The binder covered a surface of β-strands and bordering loops on its target, a DUF1934 domain-containing protein from Polycladospora coralii. Hydrophobic side chains lay there among several glutamates, and the 82-residue minibinder met them mainly through its fourth strand and two helices.

Target sequence: MIPVKLMIESVIESDEAVNPEVIKQEMTGHLTIQDDEWILRYLEFAGTDEEVRTSVKSNPSQVTVVRKGAISYRQVYRLDRQTTSLIHTMAGETEMVVQTLSYDRQRVGNQGEIELSFYLDNAQERLGKYRLSIKWLEGVEDESA

Starting binder: MELEVEEVEVGGKTYRIVRRGGRVYLEVKLPDGSWRPIFTSPAKADEDPFEVLERSFRYFLRQLRPPFRELERVFEAFRELR

Structure prediction before any mutation:
């Protein structure tokens, strides 16, 4: 396990928004590397009722995101097919369909990056275009809450 | 078994709220006449299915930040029936 500092950015574009919505998060986590597979694990909103544990598993062909906690789901991102997830919360459940538009990853020195773009649909309605950027710096320990 | 509560038309599509056992569902009618669930939530027998589903919808808006523009109109249409 390699400690990492993560910088995660989500950009959400929709027909109705004047400007895209941008969500930025920073946290610490861990990286495990097994052959061509990179596994990032991190915790969001620790100690609150919004807490979520996330694992991001990347190989050359796809990304699998597993989230457990206040929001729980498993989503696969791959260019060659649409994928679905059932999203669970304490408030209910809904199904989402992802059409992955781009997937790039790189790891150079002690820095890594996963970038995804995708359409998100619910019940055949296009909700928007998402861009997800996950960047990390390896070997940086930060255990402050 | 299945209890249909309400039905609305928004954007040329038909949506309904149904209760099945201990769960409530917001569903959309497909071209073949069948129904596909969009949202589902557990609900107590004394809870209003609309209020449960709207609460669920608002929670997902906060968590995922998706622009559910059509679904906002759907919930507004159901609210007008109350």
């Amino acid at each position: 396990m390699i400690p990492v500092k993560l910088m995660i950015e989500s950009v959400i574009e929709s027909d109705e928004a004047v400007n895209p919505e941008v969500i930025k998060q920073e946290m610490t986590g861990h990286l495990t590397i097994q052959d061509d597979e990179w596994i990032l694990r991190y915790l969001e909103f620790a100690g609150t009722d919004e807490e979520v544990r996330t694992s991001v598993k990347s190989n050359p062909s796809q990304v699998t995101v597993v989230r457990k906690g206040a929001i729980s789901y498993r989503q696969v991102y791959r260019l060659d097919r649409q994928t679905t997830s059932l999203i669970h919360t304490m408030a209910g459940e809904t199904e989402m369909v992802v059409q992955t538009l781009s997937y790039d990853r790189q790891r150079v020195g002690n820095q890594g990056e996963i970038e995804l773009s995708f359409y998100l649909d619910n019940a055949q309605e296009r909700l928007g275009k998402y861009r997800l950027s996950i960047k990390w710096l390896e070997g940086v320990e930060d255990e402050s809450a | 078994m299945e209890l249909e509560v309400e039905e609305v038309e928004v954007g040329g599509k038909t949506y309904r709220i149904v209760r099945r056992g201990g769960r409530v569902y917001l569903e959309v009618k497909l071209p073949d006449g069948s129904w596909r669930p969009i949202f589902t939530s557990p609900a107590k027998a004394d809870e209003d299915p609309f209020e449960v589903l709207e609460r669920s919808f608002r929670y997902f808006l906060r968590q995922l930040r998706p622009p559910f523009r059509e679904l906002e109109r759907v919930f507004e249409a159901f609210r007008e029936l109350r």

All structures and outcomes here were computed, and none was measured. Each design was built on and compared with the reference, meaning the best design up to that point, initially the starting binder.

## Design 1: position 28

With Val28→Arg in place, the binder was predicted to bind about as well as the reference. Valine, in the third strand, had only grazed the target's Ala123. The longer arginine hydrogen-bonded to that residue's backbone and formed a salt bridge with the target's Glu125, while the binder's Pro66 lost contact with the target's Leu127. The pairing made chemical sense but brought no net gain, and the reference stayed.

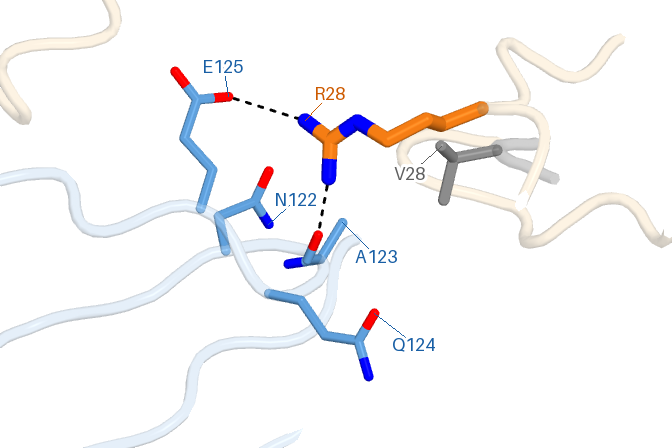
Val28→Arg beside target residues Asn122 to Glu125, with the old side chain gray, the new one orange and the target's residues blue. Here and below, any dashes link polar atoms that lie close in one sampled model; some don't hold up in repeat predictions, and the text doesn't count them.

## Design 2: positions 23, 39 and 68

In the modelled complex, the variant with Arg23→Gln, Phe39→Ile and Phe68→Leu bound about as favorably as the reference. Gln23 gave up a salt bridge to the target's Glu93, and Ile39 only brushed the target's Thr94, where phenylalanine had rested. Leu68 kept the target's Met96 and Leu127 but lost Asn122. New contacts from the binder's Gln63 and Leu64 may have compensated. The replacements were not kept.

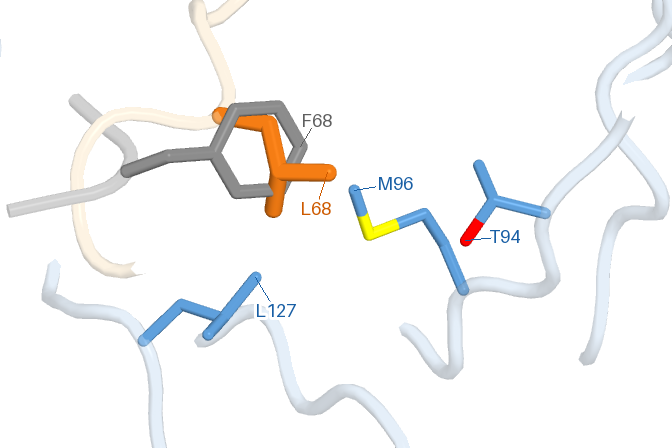
Phe68→Leu with the target's Thr94, Met96 and Leu127, the old binder laid onto the new pose.

## Design 3: positions 38 and 66

The binder was changed by Ile38→Met and Pro66→Ala, and predicted binding improved. The contacts did not explain why. Residue 38, in the fourth strand, still made a backbone hydrogen bond to the target's Thr94 and lay against Ala123, while residue 66, in the second helix, still touched the target's Leu127. Neither replacement could be credited alone, and both entered the new reference.

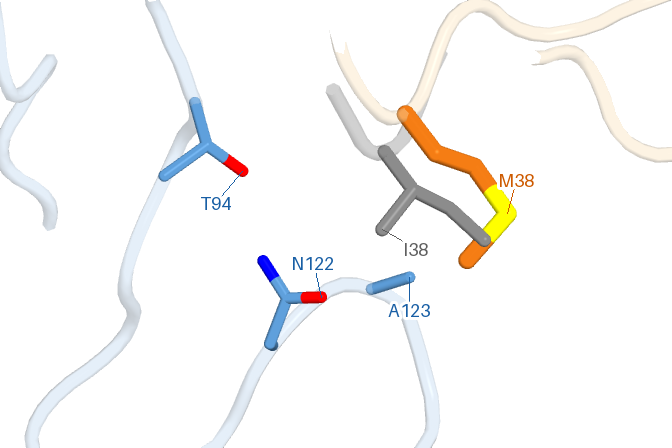
Ile38→Met with the target's Thr94, Asn122 and Ala123.

## Design 4: positions 56, 64 and 69

Set against the reference, the variant with Ser56→Pro, Leu64→Asp and Arg69→Ser was far inferior in predicted binding. The model could not place it reliably, so only the old contacts were known. Ser56 had hydrogen-bonded to the backbone of the target's Ala91, Leu64 had lain on the target's Ile87 and Met96, and Arg69 had reached its Glu16 and Glu125. Proline lacks a hydroxyl and could have distorted the first helix, but the cause was not isolated. The reference stood.

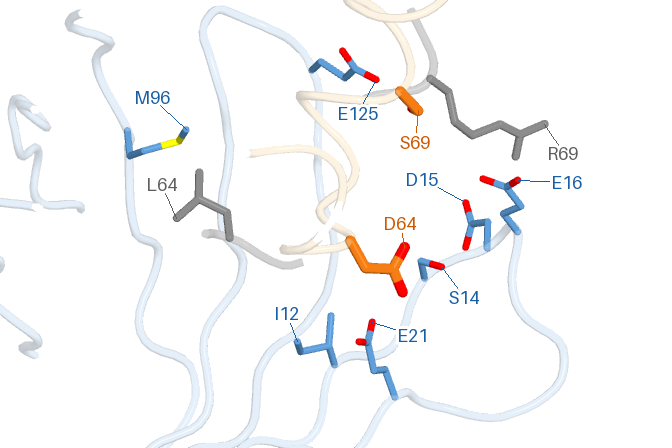
Leu64→Asp and Arg69→Ser near the target's Glu16, Glu21, Met96 and Glu125, the variant laid onto the earlier design's pose.

## Design 5: positions 60, 65 and 66

The model suggested that Phe60→Tyr, Arg65→Met and Ala66→Asp left affinity far lower than before, with no dependable binding arrangement. Phe60, in the first helix, had sat against the target's Ile87, Thr89 and Gly92 to Thr94, where an added hydroxyl might not fit. Met65 could not keep arginine's salt bridge to the target's Glu21, and Asp66 put a charge where alanine had touched the target's Leu127. Any of these could have contributed, and all were dropped.

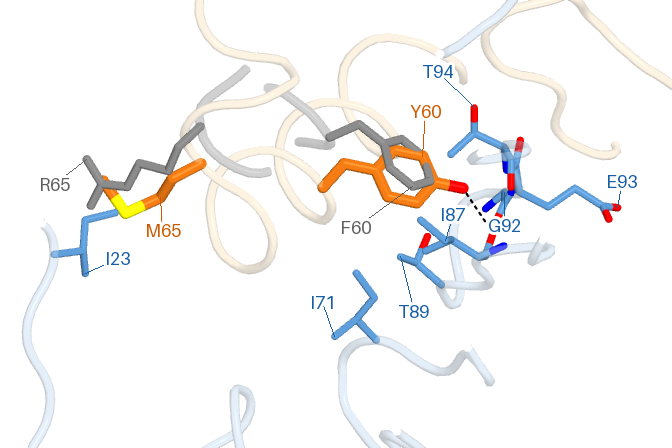
Phe60→Tyr and Arg65→Met with target residues including Ile23, Ile87, Thr89 and Thr94.

## Design 6: positions 39, 59 and 60

According to the model, Phe39→Tyr, Tyr59→Arg and Phe60→Tyr greatly weakened the interface, leaving the binder's position uncertain. Phe39 had rested on the target's Thr94, and Tyr59 had covered its Thr89 and Ala91 while hydrogen-bonding to the backbone of Ala70. Tyr60 was shared with design 5, which cast suspicion on it without isolating its effect. The reference was unchanged.

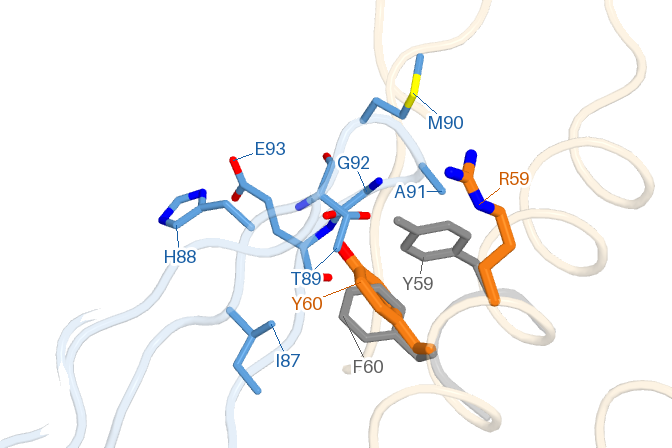
Phe60→Tyr and Tyr59→Arg beside target residues Ile87 to Glu93, the variant laid onto the earlier design's pose.

## Design 7: position 28

With Val28→Arg in place, now alongside Met38 and Ala66, the binder was expected to bind better. Valine had made no lasting contact, whereas arginine again engaged the target's Ala123 backbone and Glu125. This time the binder's Lys13 and Tyr15 also bonded to Glu125, and its Met38 gained a backbone hydrogen bond to the target's Asn122. That wider network may explain the difference from design 1. This became the reference.

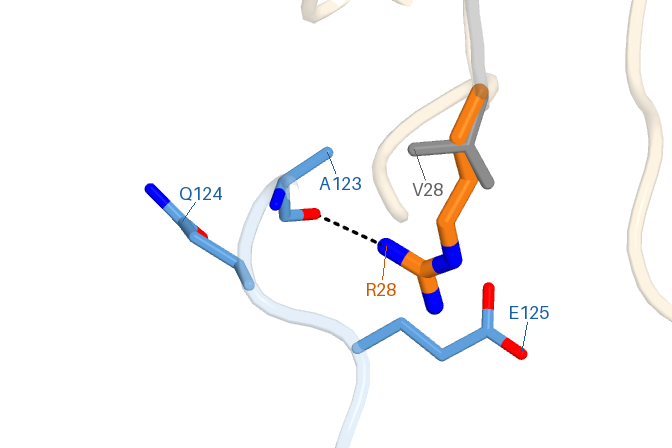
Val28→Arg with the target's Ala123, Gln124 and Glu125, the old binder laid onto the new pose.

## Design 8: position 41

In the modelled complex, the Ser41→Asp variant bound far less favorably than the reference, and no trustworthy placement emerged. Serine, in the fourth strand, had hydrogen-bonded to the backbone of the target's Ala91. Aspartate is larger, charged and normally unable to donate a hydrogen bond, so it probably fitted poorly against that loop. Here the loss belonged to a single replacement, and serine was retained.

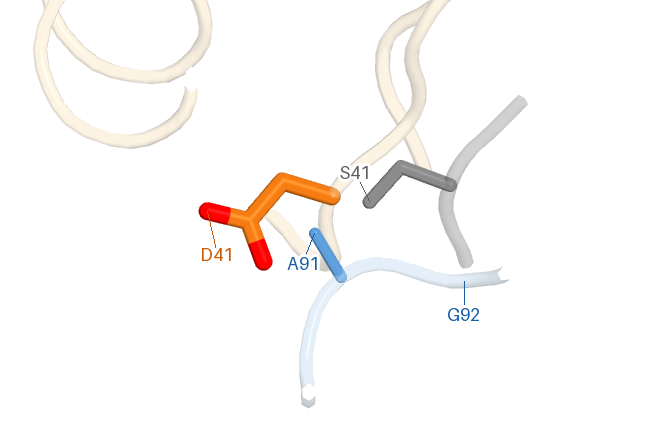
Ser41→Asp beside the target's Ala91 and Gly92.

## Design 9: positions 28 and 38

The binder was changed by Arg28→Val and Met38→Leu, and predicted binding suffered. Valine lost hold of the target's Ala123 and Glu125, and the binder's Lys13 and Tyr15 also let go of Glu125. Leu38 kept the backbone bond to the target's Thr94 but lost methionine's contacts with Asn122 and Ala123. A looser grip on this part of the target was the likely cost, and neither replacement was kept.

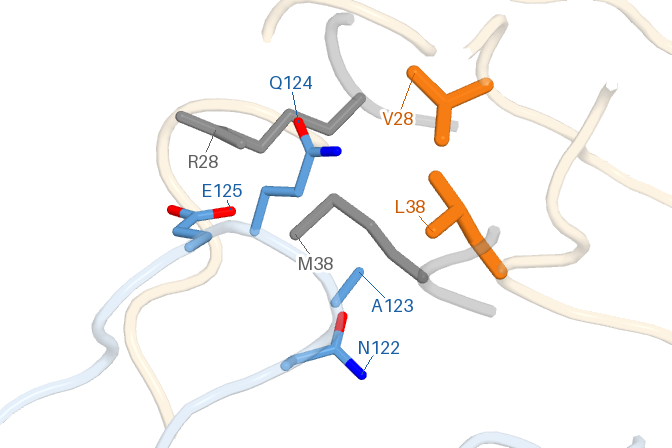
Met38→Leu and Arg28→Val beside target residues Asn122 to Glu125.

## Design 10: positions 28, 62 and 69

Set against the reference, the variant with Arg28→Phe, Arg62→Ala and Arg69→Tyr was far inferior in computed binding and could not be positioned with confidence. The arginines had formed salt bridges with the target's Glu125, Glu50 and Glu21, respectively. Removing so much complementary charge at once may have been too costly, though no single arginine was shown to be essential. The reference stayed.

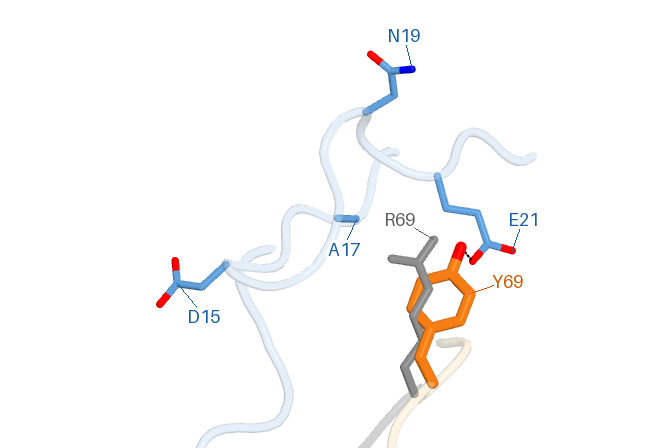
Arg69→Tyr near the target's Asp15, Ala17, Asn19 and Glu21.

## Design 11: position 65

The model suggested that Arg65→Gln left affinity lower than before. In this reference, Arg65, at the start of the second helix, formed a salt bridge with the target's Glu44 despite lying near its like-charged Arg67. Glutamine hydrogen-bonded to the target's Ser10, Gln25 and Tyr42 instead. Those neutral bonds apparently did not make up for the lost charge pair, so arginine remained.

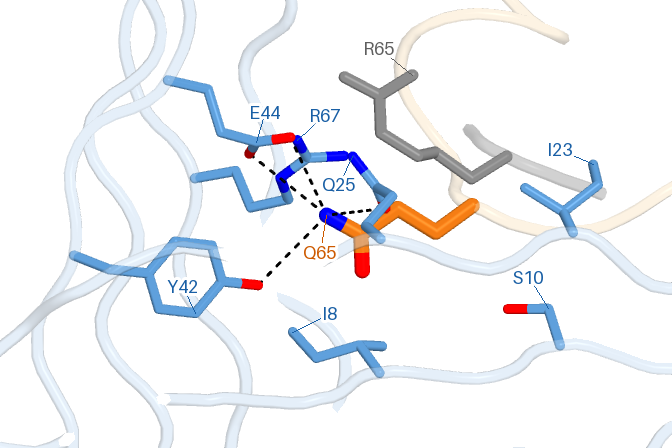
Arg65→Gln with target residues including Ser10, Gln25, Tyr42, Glu44 and Arg67.

## Design 12: positions 13, 42 and 73

According to the model, Lys13→Met, Pro42→Leu and Arg73→Gln greatly weakened the interface, and no reliable complex was obtained. Lys13, in the second strand, had paired with the target's Glu125, and Arg73, in the second helix, with its Glu16. Pro42 had made no regular contact but may have shaped the strand beside Ser41. Lost charge and altered backbone shape were both possible causes. Nothing was carried forward.

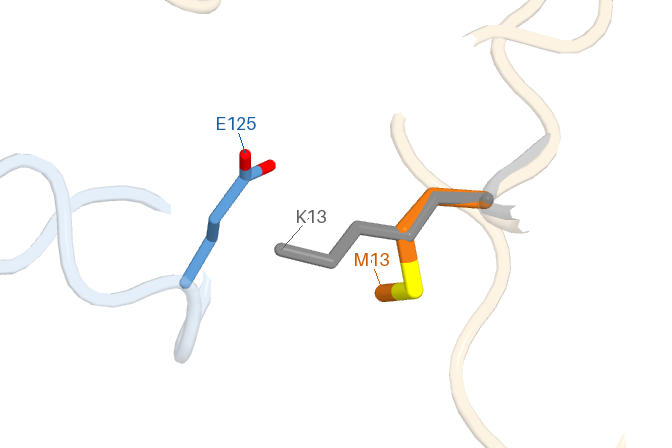
Lys13→Met with the target's Glu125, the variant laid onto the earlier design's pose.

## Design 13: positions 63, 64 and 67

With Gln63→Leu, Leu64→Asp and Pro67→Ile in place, the binder was predicted to bind far better. Leu63, at the end of the first helix, kept glutamine's backbone bond to the target's Arg67 and spread its packing from Ile71 onto Phe45, Glu50 and Ala70. Asp64, in the loop between the helices, traded hydrophobic contacts for a salt bridge with the target's Arg67 and a hydrogen bond to Tyr73. Proline had lain by the target's Ile12, Glu21 and Tyr130, whereas Ile67 settled on its Tyr73, Met96 and Leu120.

The new side chains seemed to match both the hydrophobic and polar parts of this patch, although their separate contributions were unknown. Asp64 had also appeared in design 4, so it was evidently acceptable in the right company. All three entered the new reference.

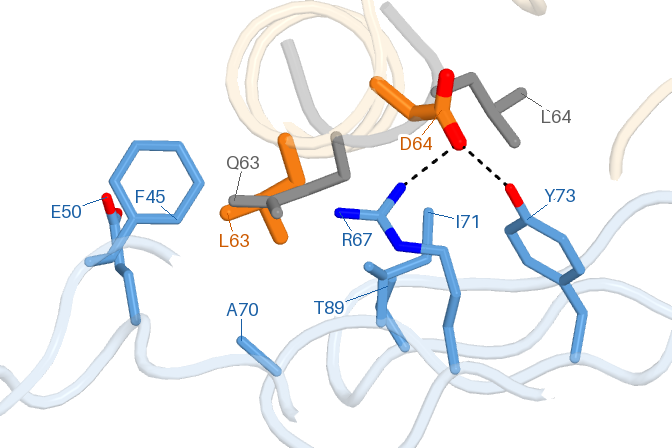
Gln63→Leu and Leu64→Asp with target residues including Phe45, Glu50, Arg67, Ile71 and Tyr73.

## Design 14: position 55

In the modelled complex, the Arg55→Lys variant bound about as favorably as the reference. Neither side chain, at this site in the first helix, stayed in touch with the target, and the charge was preserved. Little change was therefore unsurprising, and arginine stayed.

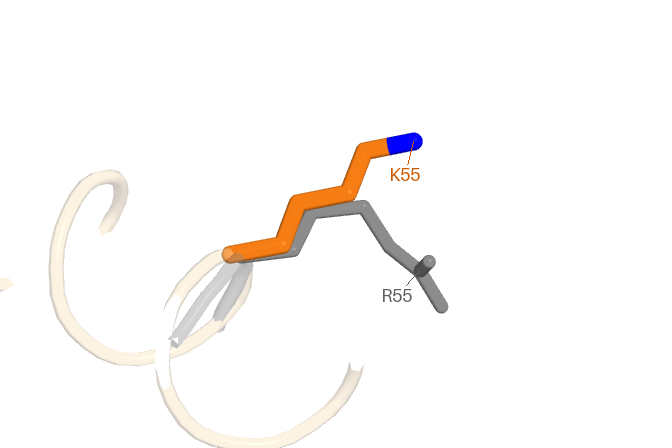
Arg55→Lys, with no target residue close enough to be drawn.

## Design 15: positions 28, 40 and 60

The binder was changed by Arg28→Val, Thr40→Ile and Phe60→Val, and predicted binding improved. Val28 touched the target's Glu125 but lost arginine's salt bridge and hydrogen bonds. Ile40 preserved the backbone pairing with the target's Glu93. Val60 touched only the target's Thr89, where phenylalanine had also reached Ile87, Gly92 and Glu93.

Meanwhile, the binder's Phe39 and Pro42 gained contact with the target's Gly92 and Ala91. A smaller residue at 60 may have let the fourth strand settle closer, helped by isoleucine's preference for strands, but no replacement was isolated. This became the reference, with Arg28 no longer needed.

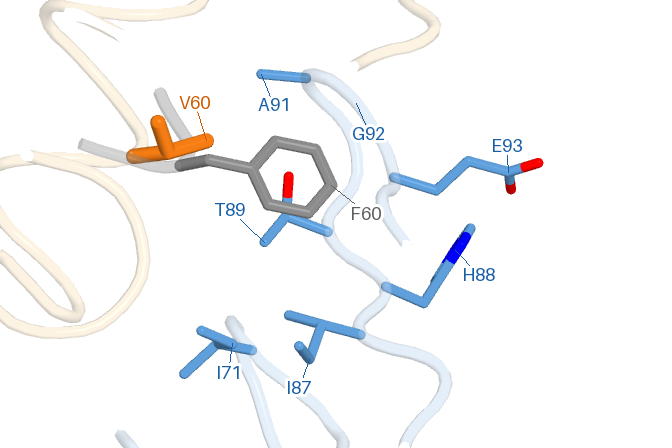
Phe60→Val with target residues including Ile87, Thr89, Gly92 and Glu93.

## Design 16: positions 28, 30 and 69

Set against the reference, the variant with Val28→Gly, Leu30→Ala and Arg69→Met was about equal in predicted binding. The smaller third-strand residues largely withdrew from the target's Glu125 and Gln124, though the binder's Tyr15 regained Glu125. Met69 lost the salt bridge to the target's Glu21 but lay against it and Ile12. These positions appeared tolerant, and the reference was retained.

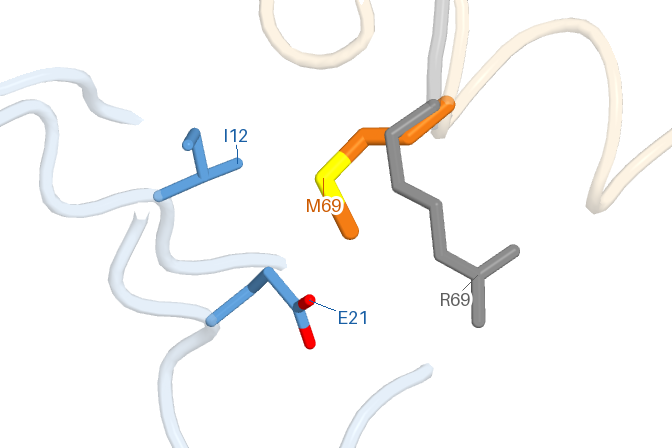
Arg69→Met with the target's Ile12 and Glu21.

## Design 17: positions 30, 36 and 63

The model suggested that Leu30→Ser, Arg36→Leu and Leu63→Phe left affinity about where it was. Ser30 lost the target's Gln124, which Leu36 picked up while keeping arginine's contact with Ala123. Phe63 preserved leucine's contacts and added the target's Val52. The patch seemed to have room for a ring, but with no overall gain the reference stayed.

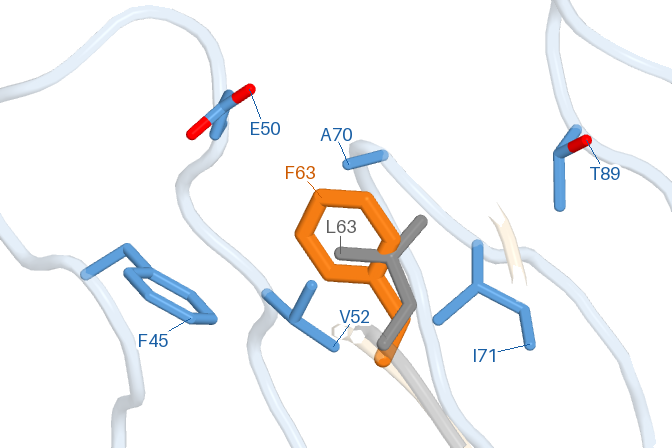
Leu63→Phe with target residues including Phe45, Glu50, Val52, Ala70 and Ile71.

## Design 18: positions 36, 39 and 71

According to the model, Arg36→Tyr, Phe39→Tyr and Leu71→Phe weakened the interface. Tyr36 still touched the target's Ala123, Tyr39 added Glu93 to its contact with Gly92, and Phe71, in the second helix, met the same target residues as leucine: Thr94, Met96, Asn122 and Leu127. However, the binder's Leu30, Met38 and Pro42 lost contacts, suggesting that the bulkier rings had nudged their neighbors away. The replacements were dropped.

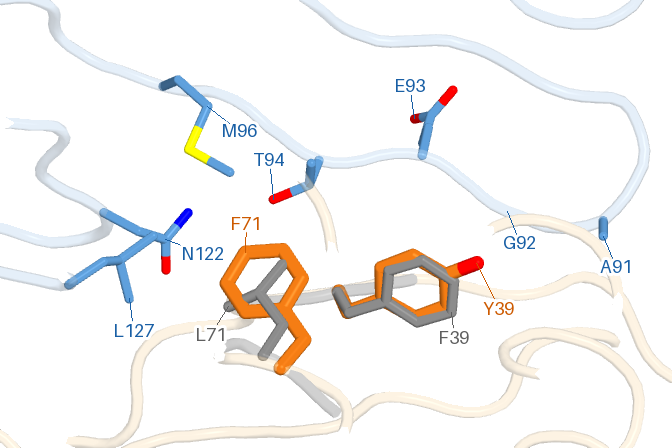
Leu71→Phe and Phe39→Tyr with target residues including Gly92, Glu93, Thr94, Met96 and Leu127.

## Design 19: positions 65 and 73

With Arg65→Leu and Arg73→Pro in place, the binder was expected to bind worse. Both arginines had formed salt bridges with the target's Glu21. Leu65 lay against the target's Ser10 and Gln25 instead, while Pro73 made no lasting contact and may have disturbed the second helix. The result was consistent with a preference for positive charge at 65, and neither replacement was kept.

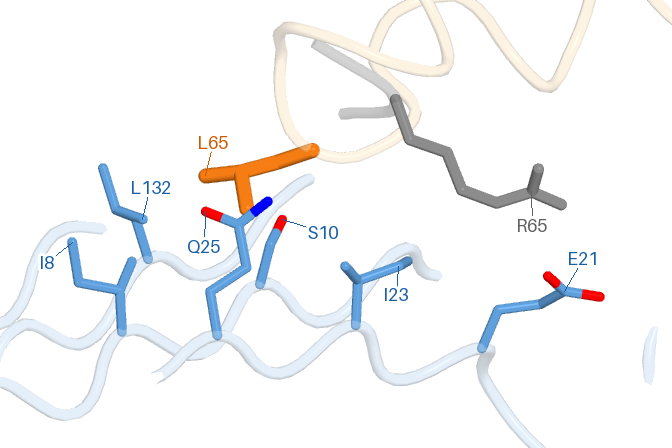
Arg65→Leu with target residues including Ser10, Glu21, Ile23 and Gln25.

## What the predictions favor

Design 15 was the best overall, with a confidently modelled interface and far better predicted binding than the start. It carried Ile38→Met, Thr40→Ile, Phe60→Val, Gln63→Leu, Leu64→Asp, Pro66→Ala and Pro67→Ile.

Final binder: MELEVEEVEVGGKTYRIVRRGGRVYLEVKLPDGSWRPMFISPAKADEDPFEVLERSFRYVLRLDRAIFRELERVFEAFRELR

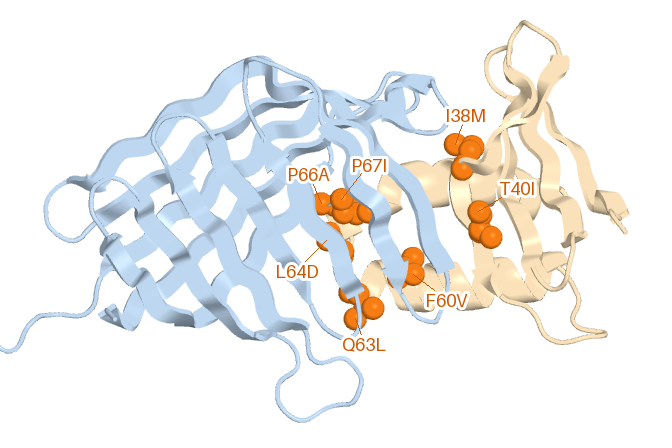
The final complex, with the target pale blue, the binder pale orange and the side chains that differ from the start as orange spheres.

The predictions favored a fourth strand held close to the target's Ala91 to Thr94, with backbone hydrogen bonds from binder residues 38 and 40. Small hydroxyl side chains at binder positions 41 and 56 bonded to the target's Ala91 backbone, with the compact Val60 nearby. Hydrophobic side chains at binder positions 63, 67, 68 and 71 covered the surface from the target's Phe45 and Ile71 across Ile87 to Met96 and Leu127. Among them, the binder's Asp64 paired with the target's Arg67 and Tyr73.

Around that center, the predictions favored positive charge facing the target's glutamates, most clearly at binder position 65. The binder's Lys13, Arg62 and Arg73 also made such pairs, while charge at 28 and 69 was dispensable in some settings. The clearest things to avoid were aspartate at 41 and loss of arginine at 65. Tyrosine at 60, prolines within the helices, several bulkier rings at once and wholesale removal of positive charge were also disfavored, though only in combination with other replacements.